User: The target is the DUF7691 domain-containing protein from Posidoniimonas, possibly a single domain of it.

Target sequence: MSYVLTAYVVDIDALSKAVGSGDEQLVTRVIESAPEEFDEDDLDDDELSLAAALRELVMAGTQSAPESEDDAHQYGYALQSLCRCLGDELLPEMWAGVRWEAVEDCGLEELLTESGPPVPLPENDDFPSIGHLKRGEIDKAIAAARKRLTKTVDEDIEDLLDEYIDWLEAGRTAHLDMVFFYA

Starting minibinder: GDLERFEELMFRWMEELLEKYEEFRFHGRKHRRRFRRYLRRILRYFQAYAERDGSYRPAVQEAIEQFREMLRQ

A model of the two together, with the target as the first chain:
Amino acid sequence: MSYVLTAYVVDIDALSKAVGSGDEQLVTRVIESAPEEFDEDDLDDDELSLAAALRELVMAGTQSAPESEDDAHQYGYALQSLCRCLGDELLPEMWAGVRWEAVEDCGLEELLTESGPPVPLPENDDFPSIGHLKRGEIDKAIAAARKRLTKTVDEDIEDLLDEYIDWLEAGRTAHLDMVFFYA
Amino acid sequence: GDLERFEELMFRWMEELLEKYEEFRFHGRKHRRRFRRYLRRILRYFQAYAERDGSYRPAVQEAIEQFREMLRQ
């Protein structure tokens, strides 16, 4: 199955301060900036909505366990919405539909499975897969991606690496951090 | 050109999404809810691409309409 890799250029310290801040105006701003993302018309009464997960994340932080383990994934998506509002979303073109094998072939497996979210979230064994790079790590990531680009003969992998490098360079130029979501 | 490559990727992605929809529509609500979120995200990206690269708007508009129909199901 194919999924989307999306990157955000963001200040992780600002993100960390927003989580658990009690800032109700931020919750409203995130929702109003992309209301269609929060339109979940067919929720059962016992399902955690994205808006509710966002509110919990901003108002209380992430130390509360979700009522259901099936709802833990909503905090990852809520974090993504927060990154979109507090930072700059780098819209995918080549990364807009890739299988996990392409993630591995580009060398991004460790990013998405080991670095994890830049702020604590409830444990989640489902999508989104989340990774991050602090601004001091971006130069090393660019070097690694360029090295892999010299070794691949697969044109699709080359295109993916080129886009990833462009994203990393945007983060470096902005002097900010980066957060990645695979979903 | 680059525009033709981009359009080809968008339509390949749409075909894969339609196949996933057929696979998941008989699964539980969790799978359908996750699929619908995924579809809403992709619809937003297609709309952003259409605003940026309007030279292929008819084909992108057709894809957007197909995704909207899937959301109504």
């Amino acid at each position: 199955m194919s999924y989307v890799l999306t990157a955000y250029v963001v200040d992780i310290d600002a993100l960390s301060k927003a989580v658990g801040s009690g800032d109700e105006q931020l919750v409203t701003r995130v929702i109003e900036s992309a209301p269609e993302e929060f339109d979940e018309d067919d929720l059962d009464d016992d399902e955690l909505s994205l808006a509710a997960a966002l509110r919990e994340l901003v108002m209380a932080g992430t130390q509360s366990a979700p009522e259901s383990e099936d709802d833990a994934h909503q905090y990852g998506y809520a974090l993504q919405s927060l990154c979109r509002c507090l930072g700059d979303e780098l819209l995918p073109e080549m990364w807009a539909g890739v299988r996990w094998e392409a993630v591995e072939d580009c060398g991004l497996e460790e990013l998405l499975t080991e670095s994890g979210p830049p702020v604590p979230l409830p444990e989640n064994d489902d999508f989104p897969s989340i990774g991050h790079l602090k601004r001091g790590e971006i130069d090393k990531a660019i070097a690694a991606a360029r090295k892999r680009l010299t070794k691949t003969v697969d044109e699709d992998i080359e295109d993916l690496l080129d886009e990833y490098i462009d994203w990393l360079e945007a983060g470096r130029t902005a002097h900010l951090d980066m957060v990645f979501f695979y979903a | 050109g680059d525009l033709e490559r981009f359009e080809e990727l968008m339509f390949r992605w749409m075909e894969e999404l339609l196949e996933k929809y057929e696979e998941f529509r008989f699964h539980g609500r969790k799978h359908r809810r996750r699929f619908r979120r995924y579809l809403r995200r992709i619809l937003r990206y297609f709309q952003a691409y259409a605003e940026r690269d309007g030279s292929y708007r008819p084909a992108v508009q057709e894809a957007i309409e197909q995704f909207r129909e899937m959301l109504r199901q």

All structures and binding effects here are computed, not measured.

What does Phe6→Ala + Tyr45→Gln do to the binder?

Advisor: It comes out behind in the prediction, with no reliable placement on the target. Originally, Phe6 in helix 1 rests against target Glu93, while Tyr45 in helix 2 hydrogen-bonds to target Thr6 and touches Leu91 and Pro92. Losing either ring could be costly.

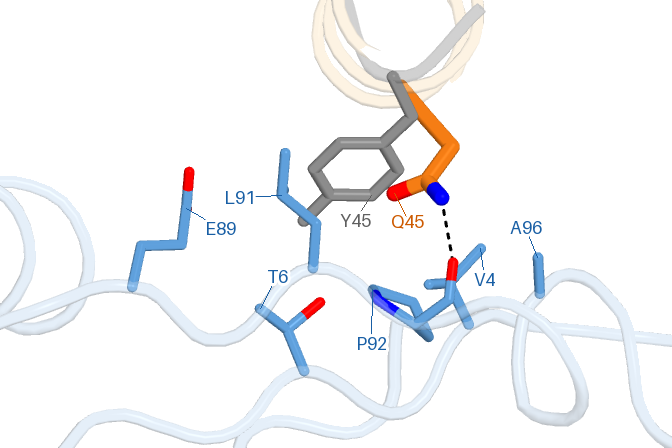
Tyr45→Gln near target Thr6, Leu91 and Pro92, with the old side chain gray, the new one orange and target residues blue. Each close-up shows one of several predicted models, with close polar atoms joined by dashes; the discussion ignores those that don't recur across predictions.

User: And Lys20→Arg + Tyr45→Met?

Advisor: This pair is predicted to be advantageous and becomes the best design so far. Arg20, in helix 1, still touches target Met1 but loses lysine's hydrogen bond to the Ser2 backbone. Met45 trades target Thr6 and Leu91 for Val4 and keeps Pro92, a greasy patch that may suit a flexible nonpolar chain. Neither replacement can be credited alone.

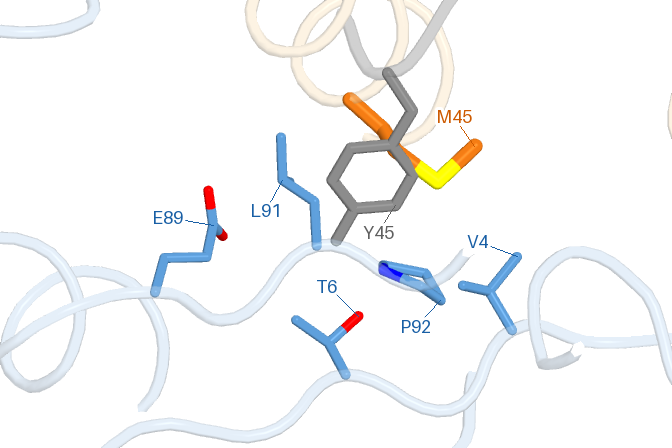
Tyr45→Met near target Val4, Thr6, Leu91 and Pro92.

User: What about Arg40→Tyr?

Advisor: The variant is expected to be a weaker binder, and its position is uncertain. Arg40, in helix 2, forms a salt bridge with target Asp42, hydrogen-bonds to the Asp39 backbone and touches Glu40. This acidic loop probably favors a positive charge.

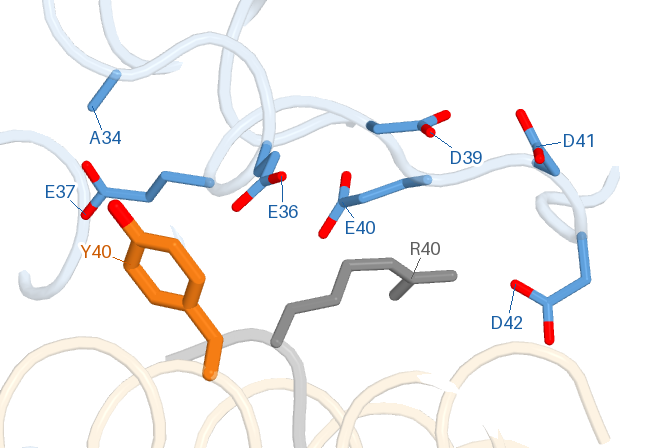
Arg40→Tyr beside target Asp39, Glu40 and Asp42.

User: How does Lys30→Gln + Tyr56→Leu fare?

Advisor: It comes out behind in the prediction, without a dependable pose. Neutral glutamine cannot keep the salt bridge from Lys30, in helix 2, to target Asp70. Tyr56, in a loop, only grazes target Glu93, though its replacement may also matter.

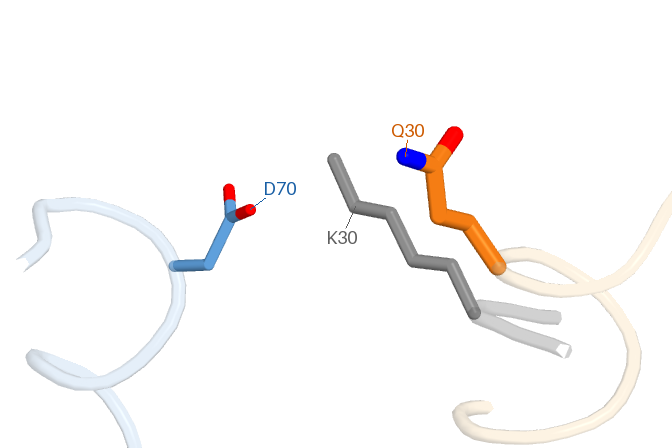
Lys30→Gln beside target Asp70.

User: And Arg40→Glu + Arg52→Tyr?

Advisor: The pair is predicted to be severely damaging, leaving the docking unresolved. Glu40 would bring negative charge to the target's acidic loop, and Tyr52 gives up helix 2's salt bridge to target Glu93. Repulsion and lost attraction may add up.

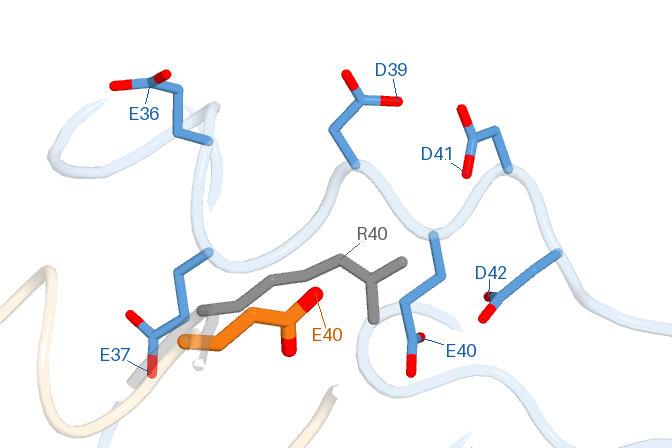
Arg40→Glu, laid onto the earlier design's pose, near target Asp39, Glu40 and Asp42.

User: What happens with Arg37→Lys + Arg68→Leu?

Advisor: A weaker binder is expected, with no trustworthy pose. Arg37, in helix 2, hydrogen-bonds to target His73 and leans on Tyr77, while Arg68, in helix 3, pairs with target Glu36. Leucine cannot form that salt bridge, and lysine may not reproduce the hydrogen bond.

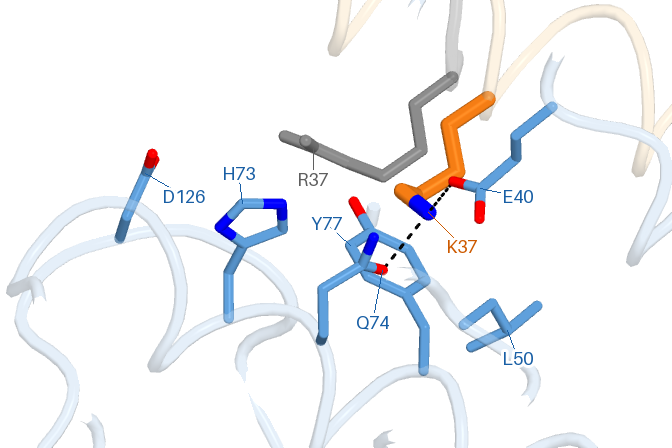
Arg37→Lys near target His73, Gln74 and Tyr77.

User: And Arg29→Lys + Arg44→His?

Advisor: The prediction puts it behind and cannot settle its placement. In helix 2, Arg29 pairs with target Asp44 and Glu47, and Arg44 with Glu89, despite lying near the target's positive Arg84. Lysine offers fewer hydrogen-bond donors, and histidine is shorter and mostly neutral, so either could loosen these links.

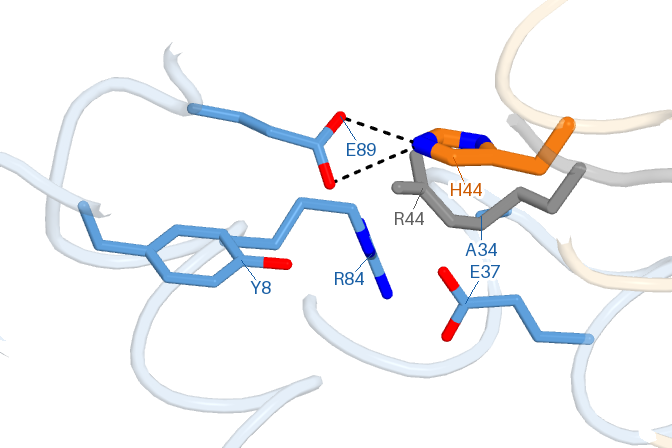
Arg44→His near target Ala34, Arg84 and Glu89.

User: What about Arg20→Met + Arg33→His?

Advisor: This comes out far behind in the prediction, with no clear binding mode. Arg20 touches target Met1. Arg33, in helix 2, forms salt bridges with target Glu47 and Asp71 and hydrogen-bonds to the Leu48 backbone. Histidine probably cannot span that network, although both replacements may contribute.

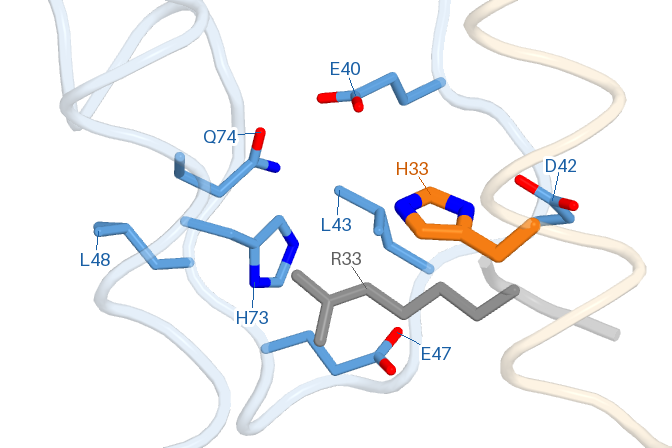
Arg33→His near target Leu43, Glu47 and Leu48.

User: And Arg37→Leu + Tyr56→Ile?

Advisor: It is predicted to be damaging, and the pose is unreliable. Leucine cannot replace Arg37's hydrogen bond to target His73. Tyr56 hardly meets the target, but isoleucine could affect the binder's own loop.

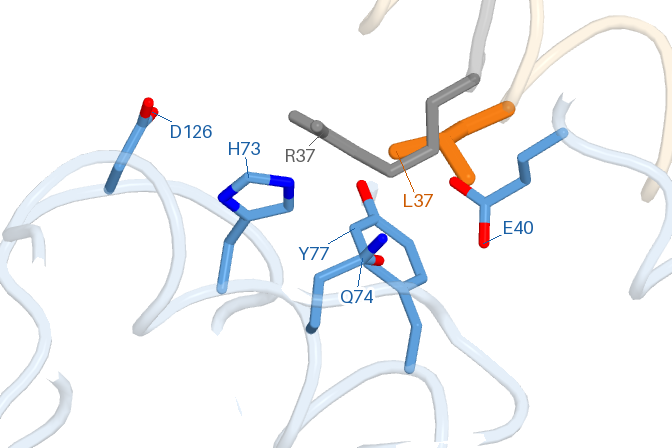
Arg37→Leu near target His73, Gln74 and Tyr77.

User: How about Arg20→Leu alone?

Advisor: It is expected to be a weaker binder, with uncertain docking. Arg20's contact with target Met1 doesn't explain this well, since leucine could also lie against methionine. Length or charge may matter.

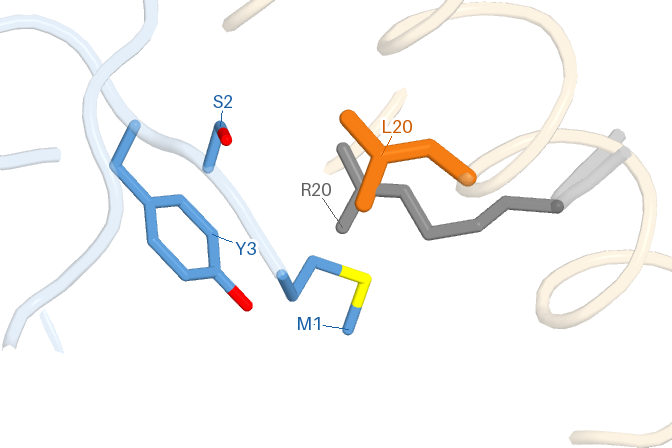
Arg20→Leu beside target Met1, Ser2 and Tyr3.

User: And Arg33→His + Tyr49→Glu?

Advisor: Heavy damage is predicted, and no convincing pose emerges. Arg33's salt bridges are again at stake. Tyr49, in helix 2, covers target Leu91 and Pro92 and hydrogen-bonds to the Pro92 backbone, a largely nonpolar spot likely unsuited to glutamate.

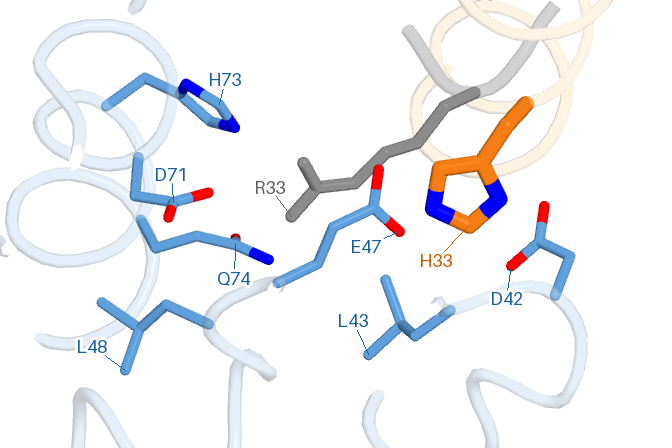
Arg33→His, laid onto the earlier design's pose, near target Glu47, Leu48 and Asp71.

User: What does Arg37→Gln do?

Advisor: It comes out far ahead in the prediction and is now the best design so far. Gln37 gives up arginine's packing against target His73 and Tyr77 but hydrogen-bonds to Glu40, His73 and Gln74. Binder Arg34 also gains a hydrogen bond to His73. A compact amide that both donates and accepts hydrogen bonds seems to suit this polar site.

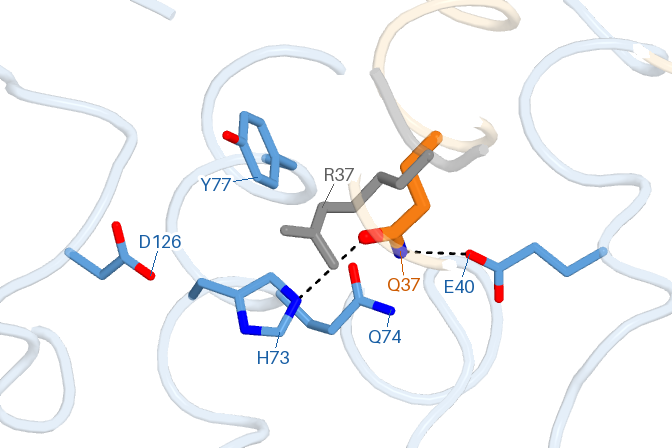
Arg37→Gln among target Glu40, His73, Gln74 and Tyr77.

User: And Arg20→Gln + Ala48→Ile?

Advisor: A much weaker binder is expected. Gln20 still touches target Met1, and Ile48, in helix 2, still touches target Leu91. Elsewhere, binder Arg32 and Leu43 lose target Asp42 and Glu36 respectively, while binder Tyr38 gains Tyr3. These shifts don't clearly explain so large a drop.

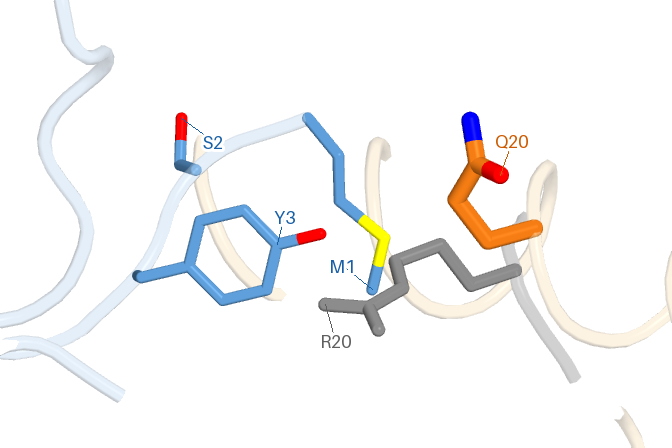
Arg20→Gln beside target Met1, Ser2 and Tyr3.

User: What about Gly1→Met + Leu43→Ile?

Advisor: The prediction puts this ahead, making it the best design so far. At the binder's tip, methionine reaches target Glu93, where glycine has no steady contact. Ile43, in helix 2, touches target Glu36 just as leucine does. The added contact may help, but others, including binder Arg32's salt bridge, are lost, so the cause is unclear.

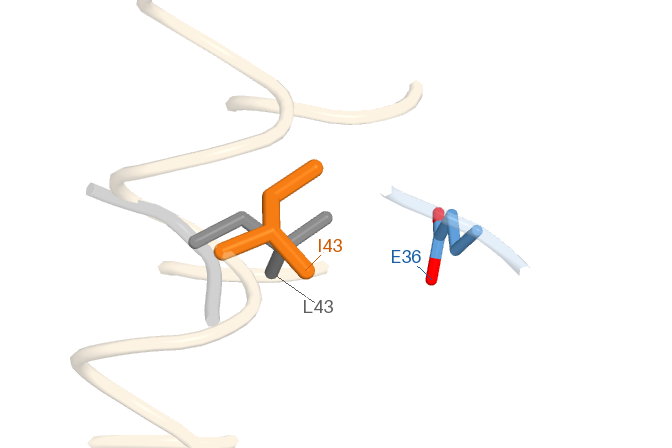
Leu43→Ile beside target Glu36.

User: And Trp13→Phe + Glu16→Val?

Advisor: Together they are predicted to be advantageous and are kept. In helix 1, Phe13 retains tryptophan's contacts with target Val4 and Ala96, and Val16 sits against target Ser2, which glutamate only brushes. Binder Arg12 gains hydrogen bonds to the backbone of target Glu93 and Ala96. Smaller side chains may let the helix seat better.

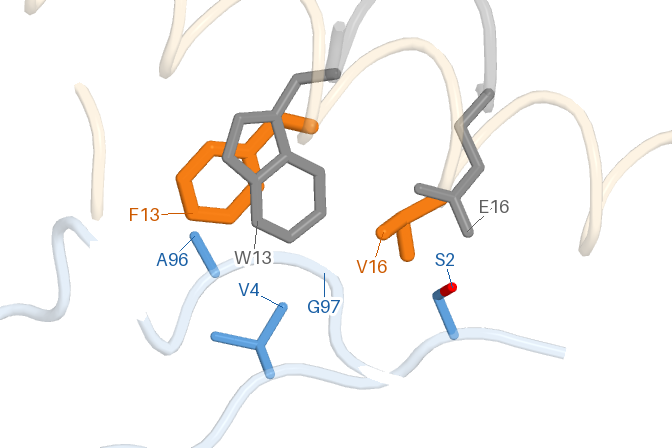
Trp13→Phe + Glu16→Val near target Ser2, Val4, Ala96 and Gly97.

User: Which design is best overall?

Advisor: That last variant, which comes out far ahead of the start in the prediction and has a confidently modelled interface. It carries Gly1→Met + Trp13→Phe + Glu16→Val + Lys20→Arg + Arg37→Gln + Leu43→Ile + Tyr45→Met.

Final sequence: MDLERFEELMFRFMEVLLERYEEFRFHGRKHRRRFRQYLRRIIRMFQAYAERDGSYRPAVQEAIEQFREMLRQ

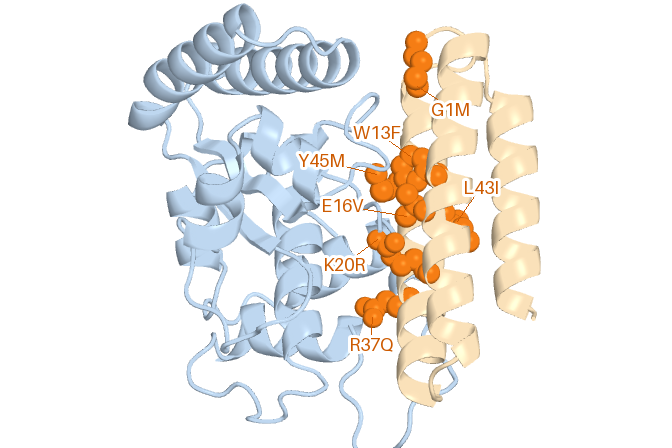
The final complex, with the target pale blue, the binder pale orange and side chains that differ from the start as orange spheres.

User: What does this target want from a binder?

Advisor: The predictions favor a positively charged helix 2 facing the target's acidic surface, with arginine at binder positions 29, 33, 40 and 44 and lysine at 30. Position 37 does best with glutamine, hydrogen-bonding near target Gln74, and helix 1 favors Arg20 beside target Met1.

They also favor nonpolar or aromatic side chains, namely binder Phe13, Met45 and Tyr49, against target Val4, Ala96, Leu91 and Pro92, with Val16 beside target Ser2.

Single replacements argue against tyrosine at binder position 40 and leucine at 20. Paired ones, less conclusively, argue against histidine at 33, glutamate at 40 or 49, and giving up the salt bridges of Arg52 or Arg68.